Researcher: We have an antibody Fv as a starting binder for a CRM domain-containing protein from the FCB group of bacteria. Residues are numbered sequentially along each chain, with HC for the heavy chain and LC for the light.
Target: MSDLTSKQRAHLRGLAHPLKPTVHIGKEGVTDAAVDNLLETLAGSELVKVRVLEAAPQSAKATAHALAAKVADAVVIQVMGRNVTLYRPDPDEPEIRLPR
Starting binder: VH: EVKLHQSGAELVNPGASVKISCKAPGYTISSNSIEWVKQRPGHGLEWIGEIIPYIGKTNYNEKFKDKATFTADTSSNTAYMQLSSLTSDDSAVYYCAKRNARYWGQGTTVTVSS VL: DIELTQSPSSMYASLGERVTITCKASQDISGIFNWFQQKPGKSPKTLIYHTSQLADGVPSRFSGSGSGQDYSLIISSLEFEDMGIYYCLQKGIGSATFGGGTKLELK

Computed backbone of the complex, before any changes:
């Protein structure tokens, strides 16, 4: 598990900026069902934006860390307001090219 | 380089079934979805559906829900699509693909005899 | 489900011409939008993924753009090797749709 450089994180934030949230965390928080939904989305995309609804029991930052802890190799790239961006590269053939 | 390798061409009788394989040598199939696509001669591409082996989930285009069945064997790193109750409308090239159809297999031609 | 209307269905163009192919969705796309090229007898090849990202080995004359319901593939200066059929794809959670295709032929 390699740490991302500041340049690489900035690149990923730029790519994530236009993304719409595809995973929502509501009043039940980070459930097994929410983790499964995140895993399904990550099977199709290396970057995923998560929306933490006002009803959620934890902050967006706490929710981001809870999700990353439950999904192997997922990295929190950004927490901005109620939006969380997670990155998980394909271990065999990374889709997103990271700058050096 | 990502390569998906499909089983060979099939000539089958109406009413029979066929099972097409899709192998992803050099990595596990559980990392990504494996998708299936149909192309009849002179026609465009149709998405049949996908299997996501890691969470044990399949998603089917409603048009193919009663026609296609997806399975995966992680020990052999192989995904399968079975087509049942074959008719002439099922004669087509079938592709497997991964990562939102970014990478494609070479295709498997299925011909249903008349 | 989302329908994709791809235009034109076929076209002739000259070498060096700027070519634009469009896909219009029946509703806003919040998921994946990709473009593919298919040569006769070959499997499709990905050109653009995530709306605007160029796939490995694809010439820089190809570009993609779009948002909401309107998406475009642009070839800035057509080359002989660009002849073939082009398809768009949208993919959401659990569903996906291809456009009808655009056959591009040399004039």
């Amino acid at each position: 598990m390699s740490d991302l450089t500041s340049k690489q994180r900035a690149h990923l934030r730029g790519l994530a900026h236009p993304l719409k949230p595809t995973v929502h965390i509501g009043k039940e928080g980070v459930t097994d069902a929410a983790v499964d939904n995140l895993l399904e989305t990550l099977a199709g995309s290396e970057l995923v934006k998560v929306r933490v609804l006002e009803a959620a029991p934890q902050s967006a930052k706490a929710t981001a860390h809870a999700l990353a802890a439950k999904v192997a190799d997922a990295v929190v790239i950004q927490v901005m307001g109620r939006n969380v961006t997670l990155y998980r590269p394909d271990p065999d053939e990374p889709e997103i090219r990271l700058p050096r | 380089e990502v390569k998906l390798h499909q089983s060979g061409a099939e000539l089958v009788n109406p009413g029979a079934s066929v099972k097409i394989s899709c192998k992803a040598p050099g990595y596990t199939i559980s990392s990504n979805s494996i998708e299936w696509v149909k192309q009849r001669p002179g026609h465009g591409l149709e998405w049949i559906g996908e299997i996501i082996p890691y969470i044990g989930k399949t998603n089917y285009n409603e048009k193919f829900k009663d026609k296609a069945t997806f399975t995966a064997d992680t020990s052999s790193n192989t995904a399968y699509m079975q087509l049942s109750s074959l008719t002439s409308d099922d004669s087509a090239v079938y592709y497997c693909a991964k990562r939102n159809a970014r990478y494609w297999g070479q295709g498997t031609t299925v011909t249903v005899s008349s | 489900d989302i329908e994709l209307t791809q235009s034109p269905s076929s076209m002739y163009a000259s070498l060096g011409e700027r070519v634009t192919i469009t896909c219009k969705a029946s509703q806003d796309i919040s998921g994946i939008f990709n473009w593919f090229q298919q040569k006769p007898g070959k499997s499709p090849k990905t050109l653009i993924y995530h709306t605007s990202q160029l796939a490995d080995g694809v010439p820089s004359r190809f570009s993609g753009s779009g948002s909401g319901q309107d998406y475009s593939l642009i070839i800035s200066s057509l080359e002989f090797e660009d002849m073939g059929i082009y398809y768009c794809l949208q993919k959401g959670i659990g569903s996906a749709t291809f456009g009808g295709g655009t056959k591009l032929e040399l004039k």
How does it sit?

Modeller: Mostly on its heavy chain. CDR-H2 lies on a target helix: I55 packs on L39 and E40, K57 forms a salt bridge with E40, and N59 hydrogen-bonds to it. HC E50 sits close to E40 with the same charge, an awkward spot. CDR-H3 faces an acidic target loop, where K98 and R99 pair with D90 and R102 with E95. On the light chain, Y49 and H50 meet target E95, and D56 pairs with target R97.

Researcher: How firm is all this?

Modeller: Structures and rankings alike are computed; nobody has measured binding here.

Researcher: Start with LC G94->N in CDR-L3. G94 only grazes target E40. Is this variant predicted to be a stronger binder?

Modeller: No, a weaker one is predicted, so the starting design remains the running best. N94 isn't placed with confidence, so the contacts don't explain the drop. Perhaps the bulkier polar side chain fits poorly where glycine had been.

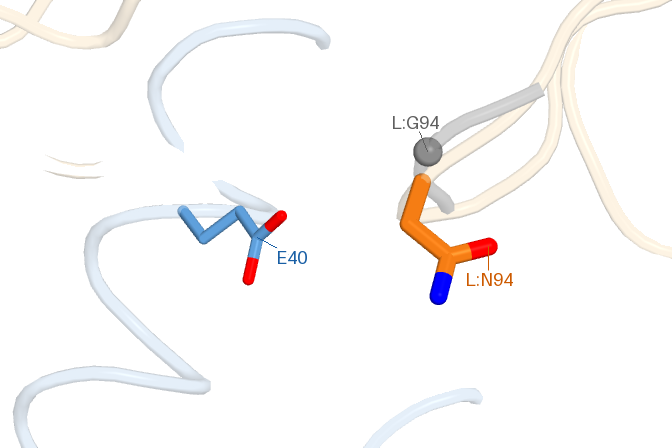
LC G94->N, with the old side chain in gray, the new one in orange and target residue E40 in blue. Only one of the repeated predictions is pictured each time, with dashes for its possible hydrogen bonds; the text goes by what most predictions agree on, which may be fewer bonds.

Researcher: Next, three HC mutations together: N32->T and S33->F in CDR-H1, and Y54->E in CDR-H2. N32 lightly touches target D90, S33 lightly touches A43, and Y54 packs on L39. Should we expect this variant to bind worse than the running best?

Modeller: No, it is predicted to bind better, and it becomes the running best. F33 now packs on target A43 and G44, E54 forms a salt bridge with R88, and T32 still makes only light contact. A plausible reason is added hydrophobic contact plus a matched charge, though the mutations can't be credited separately.

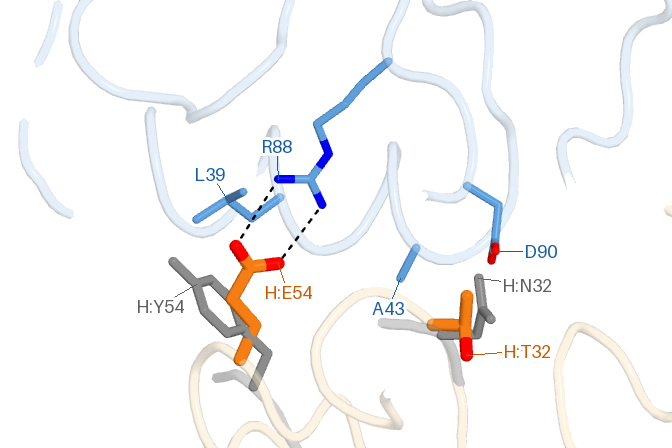
HC Y54->E and N32->T, with target residues L39, A43, R88 and D90.

Researcher: My supervisor wants this one checked: HC F33->T, HC E54->Y and LC G92->E. That removes the F33 packing and the E54 salt bridge; LC G92, in CDR-L3, has no steady target contact. Is it predicted to be the better binder?

Modeller: No, a much poorer one, and the running best stands. None of the new side chains has a confidently predicted position. Losing the aromatic ring and the charge pair may both matter, but this variant can't separate them from the new light-chain glutamate.

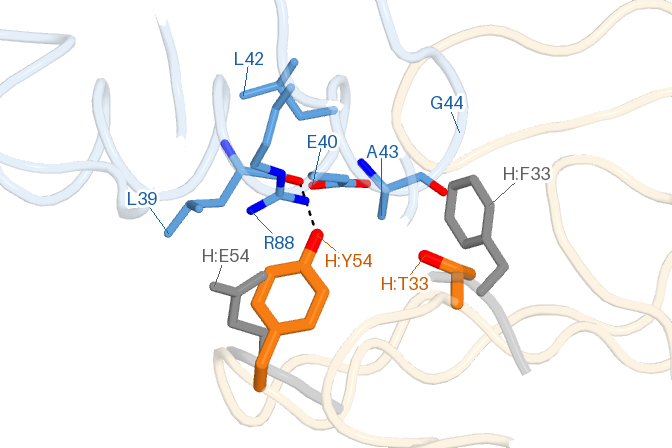
HC F33->T and E54->Y, with target residues L39, E40, L42, A43, G44 and R88.

Researcher: Now HC S31->K in CDR-H1 with HC R99->M in CDR-H3. S31 makes only slight contacts, around target R88 and P91. R99 has a salt bridge with D90 and a hydrogen bond to the backbone of E93. Is a stronger binder predicted?

Modeller: No, a weaker one, so nothing is carried forward. K31 does gain a salt bridge with target D73 and packs on P91. M99 still packs on D90 and reaches E95, but it is uncharged and can't replace the arginine's salt bridge. That loss may outweigh the gain.

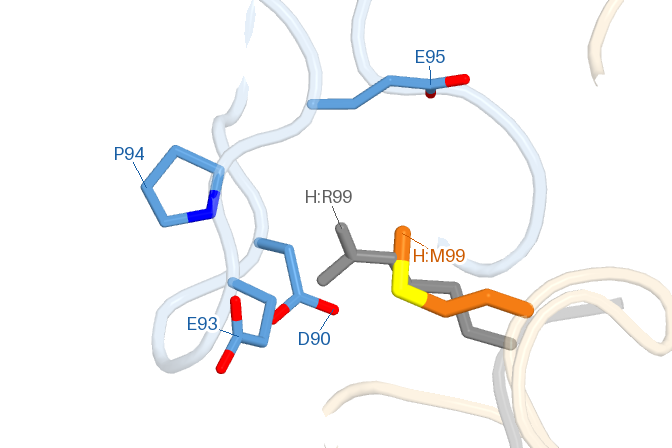
HC R99->M, with target residues D90, E93, P94 and E95.

Researcher: HC T28->N and S31->Q, both in CDR-H1. T28 hydrogen-bonds to target D92 through its backbone and its side chain, while S31 has only those slight contacts. Would you expect this variant to bind worse than the running best?

Modeller: No, about the same is predicted, and the running best is kept. N28 holds on to D92 through its backbone alone, while Q31 packs on target R88 and P91. The lost hydrogen bond and the added packing may roughly cancel.

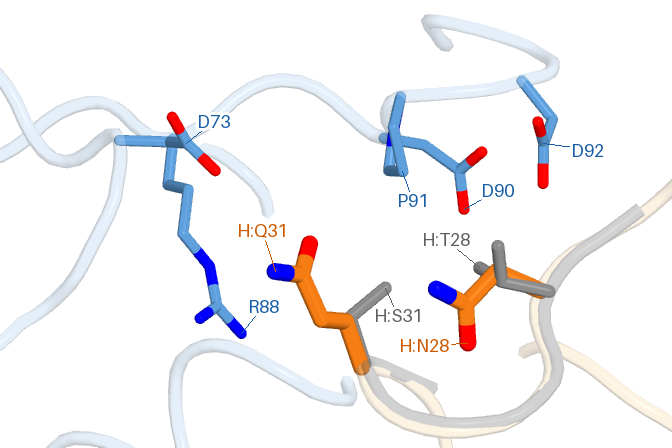
HC S31->Q and T28->N, with target residues D73, R88, D90, P91 and D92.

Researcher: A single light-chain mutation, S30->D in CDR-L1. S30 has no steady contact with the target. Is this version predicted to be the better binder?

Modeller: Yes, it is, and it becomes the running best. Yet D30 has no steady target contact either, so the contacts don't explain the gain.

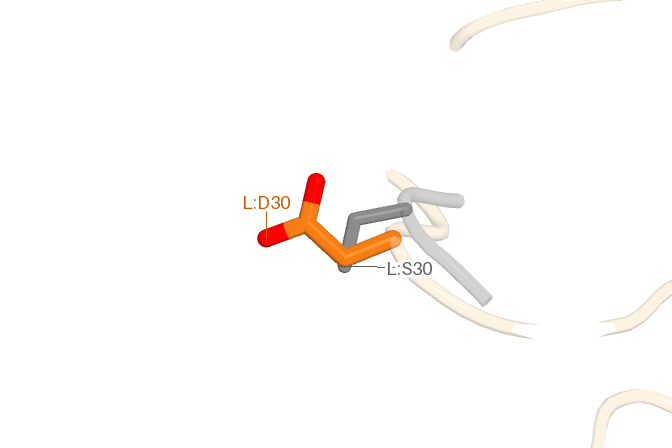
LC S30->D, with no target residue close enough to be drawn.

Researcher: HC T32->S, F33->S and E54->Y. T32 barely meets target A43 and D90, F33 packs on E40, A43 and G44, and E54 pairs with R88. Is a stronger binder predicted?

Modeller: No, a far weaker one, and the running best is unchanged. S33 keeps only a backbone-to-backbone hydrogen bond with target A43, and Y54 returns to packing on L39. Small, polar serine can't supply phenylalanine's hydrophobic surface, and the R88 charge pair is gone. Either loss could contribute.

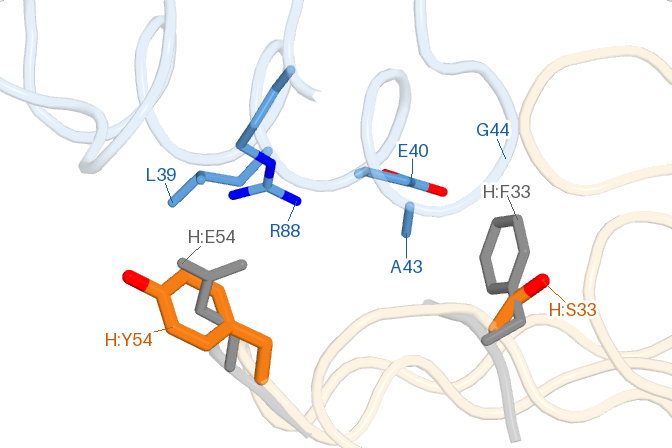
HC F33->S and E54->Y, with target residues L39, E40, A43, G44 and R88.

Researcher: HC T28->H with LC I93->V in CDR-L3. T28 hydrogen-bonds to target D92, and LC I93 packs on E40 and T41. Should this bind worse than the running best?

Modeller: Yes, worse is the prediction, so both residues stay as they were. H28 keeps the hydrogen bonds to D92 and packs on it too, so no loss shows there. LC V93 no longer packs on target T41, and HC F33 loses its packing on E40. Valine's smaller side chain may be part of the reason, but the two mutations came together.

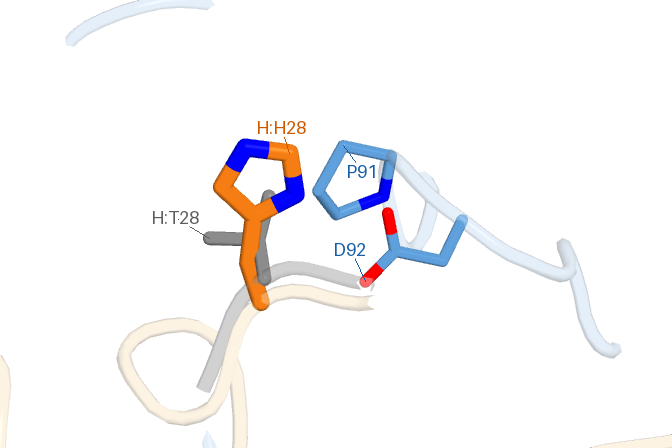
HC T28->H, with target residues P91 and D92.

Researcher: HC S31->Y and R99->N. S31 still makes only glancing contacts, while R99 has its salt bridge with target D90 and its hydrogen bond to the backbone of E93. Is this predicted to be a better binder than the running best?

Modeller: Yes, the better binder, and it is the new running best. Y31 packs on target D73, R88 and P91 and hydrogen-bonds to D73. N99 gives up the salt bridge and makes only slight contact with the target. The large, aromatic Y31 may more than compensate, although this pairing alone doesn't prove it.

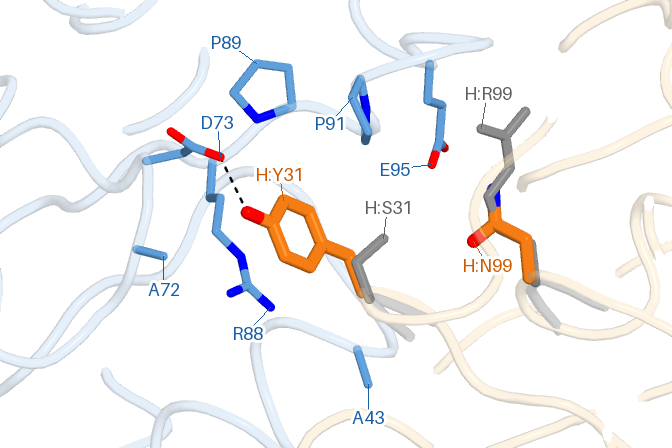
HC S31->Y and R99->N, with target residues A43, A72, D73, R88, P89, P91 and E95.

Researcher: HC Y27->K, alone, in CDR-H1. Y27 packs on target D92 and E93. Is a stronger binder predicted?

Modeller: Yes, stronger, and it becomes the running best. K27 still packs on D92 and adds a hydrogen bond to it from its backbone, but it leaves E93. No salt bridge appears, though a positive charge plausibly suits such acidic surroundings better than a neutral ring.

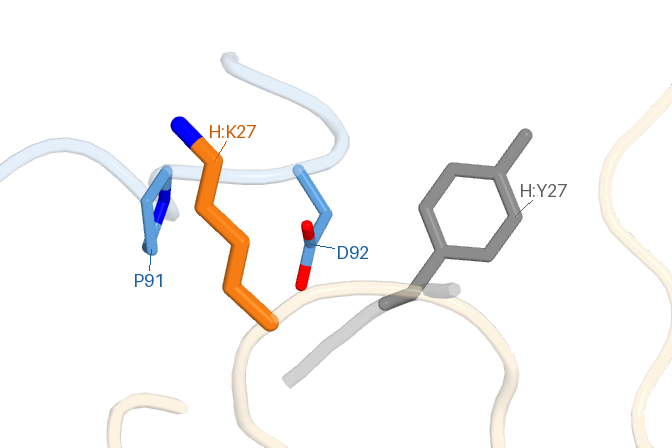
HC Y27->K, with the old binder laid onto the new pose and target residues P91 and D92.

Researcher: HC K27->Y, Y31->I and F33->S. This touches the K27 contacts with D92, the Y31 contacts with D73, R88 and P91, and the F33 packing on E40, A43 and G44. Would you expect it to bind worse than the running best?

Modeller: Yes, far worse is predicted, and the running best stays. I31 still packs on target R88 and P91 but loses D73, and S33 hardly meets A43. LC D30 gains a salt bridge with target K20, evidently not enough to compensate. Lost aromatic surface is a likely factor, with the shares unresolved.

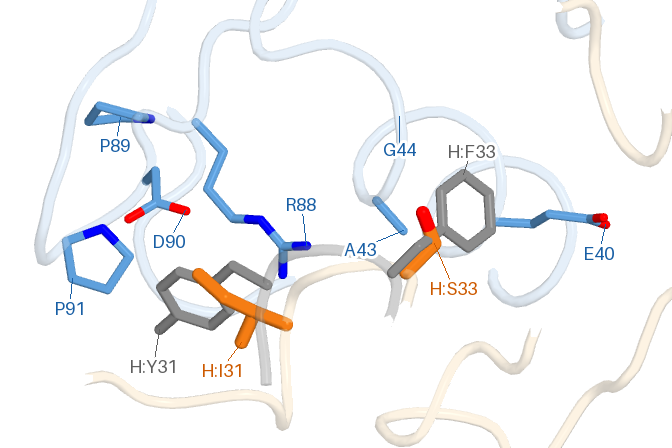
HC Y31->I and F33->S, with target residues E40, A43, G44, R88, P89, D90 and P91.

Researcher: HC Y31->G by itself, then. Y31 packs on D73, R88 and P91 and hydrogen-bonds to D73. Is this version predicted to be the better binder?

Modeller: No, a much poorer one, so Y31 is kept. G31 only skims the target, and neighbouring K27, T32 and F33 lose contacts as well. With one mutation, the predicted drop belongs to this position: glycine has no side chain to replace the tyrosine's contacts.

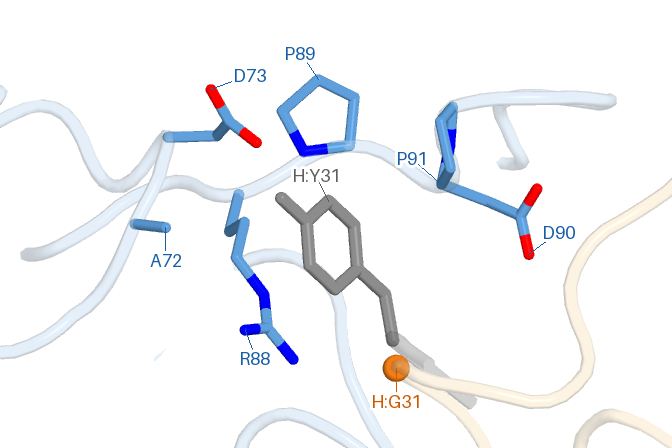
HC Y31->G, with target residues A72, D73, R88, P89, D90 and P91.

Researcher: HC T28->R and Y31->E. T28 packs on target P91 and hydrogen-bonds to D92 through its backbone; Y31 has the contacts just described. Is a stronger binder predicted?

Modeller: No, far weaker, and the running best holds. R28 keeps both of T28's contacts. E31 packs on target R88 and P91, but its negative charge sits close to that of D73. That repulsion is a reasonable suspect, though R28 can't be cleared.

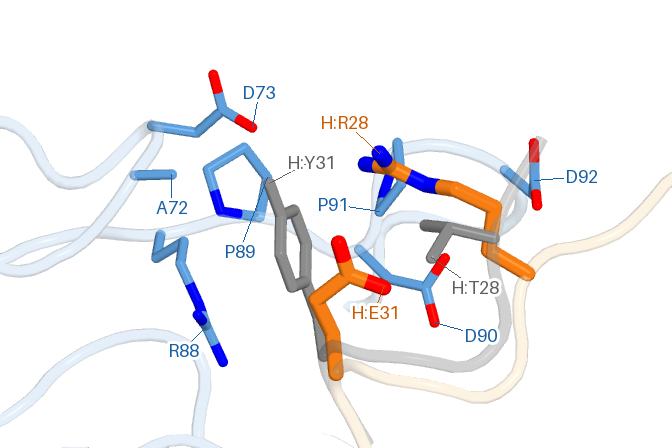
HC Y31->E and T28->R, with target residues A72, D73, R88, P89, D90, P91 and D92.

Researcher: HC G26->V, beside CDR-H1's K27, with K98->S in CDR-H3. G26 barely reaches target D92, and K98 has a salt bridge with D90. Should this bind worse than the running best?

Modeller: Yes, worse is predicted, so neither is adopted. V26 touches D92 no more than glycine did, and S98 has no steady contact. K27 and N99 pick up D90 instead, but K27 loses its backbone hydrogen bond to D92. Losing the K98 charge probably hurts, with V26's share unknown.

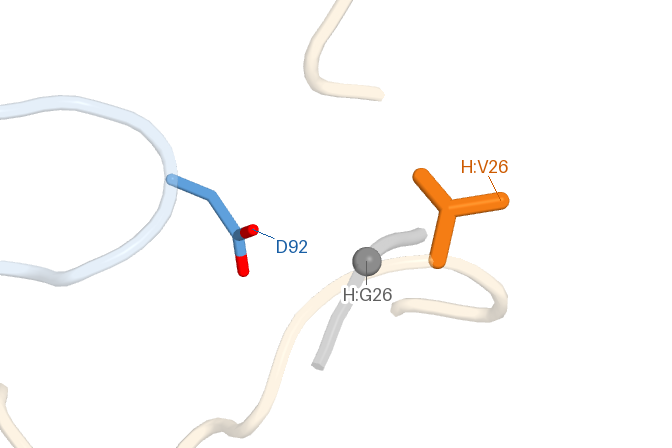
HC G26->V, with target residue D92.

Researcher: HC G26->E, F33->I and N99->T. G26 and N99 make slight contacts, while F33 packs on E40, A43 and G44 and shares a backbone hydrogen bond with A43. Is this predicted to be a better binder than the running best?

Modeller: No, a poorer one, and the running best stays. I33 still packs on target A43 and G44, but loses E40 and the backbone hydrogen bond. T99 packs on E95, and E26 has no steady contact. Isoleucine is hydrophobic but not aromatic, which may matter; E26 also adds negative charge near an acidic loop.

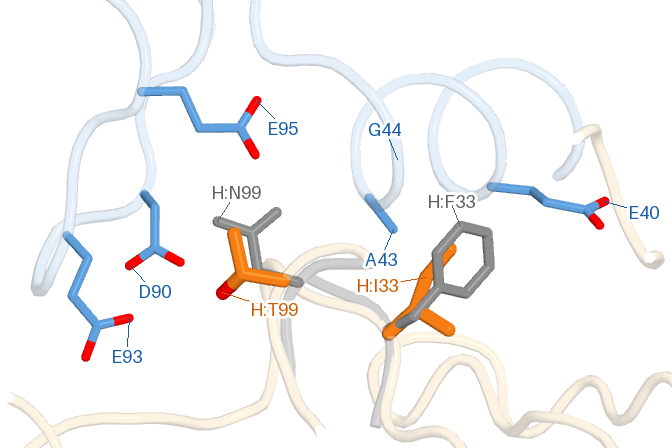
HC F33->I and N99->T, with target residues E40, A43, G44, D90, E93 and E95.

Researcher: So which design comes out on top?

Modeller: The one that gained HC Y27->K, predicted to bind far better than the start. It also carries HC S31->Y, N32->T, S33->F, Y54->E and R99->N, and LC S30->D.
Final binder: VH: EVKLHQSGAELVNPGASVKISCKAPGKTISYTFIEWVKQRPGHGLEWIGEIIPEIGKTNYNEKFKDKATFTADTSSNTAYMQLSSLTSDDSAVYYCAKNNARYWGQGTTVTVSS VL: DIELTQSPSSMYASLGERVTITCKASQDIDGIFNWFQQKPGKSPKTLIYHTSQLADGVPSRFSGSGSGQDYSLIISSLEFEDMGIYYCLQKGIGSATFGGGTKLELK

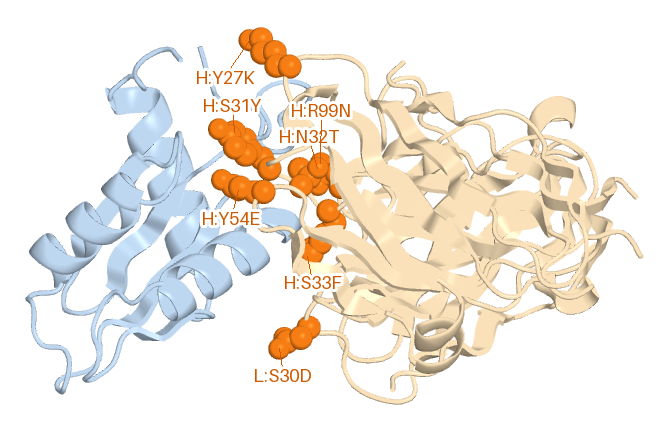
The whole final complex, with the target in pale blue, the binder in pale orange and the side chains that differ from the start as orange spheres.

Researcher: What does this target want from a binder?

Modeller: The predictions favor a heavy chain that bridges the helix around E40 to A43 and the acidic loop from D90 to E95. Position 31 has the clearest support: tyrosine does well against D73, R88 and P91, and glycine alone is far worse. Glutamate and isoleucine also fare badly there, but in combinations. At 33, phenylalanine is favored over threonine, serine and isoleucine, always with other mutations alongside.

Researcher: And the charges?

Modeller: Lysine at 27 is favored on its own evidence. Keeping K98 opposite D90 and E54 opposite R88 looks wise, though neither was isolated. Arginine at 99 seems dispensable once Y31 is present. On the light chain, the predictions favor keeping G94 and taking D30, the latter without a contact to explain it. Avoid negative charge facing D73, and avoid small residues where Y31 and F33 pack.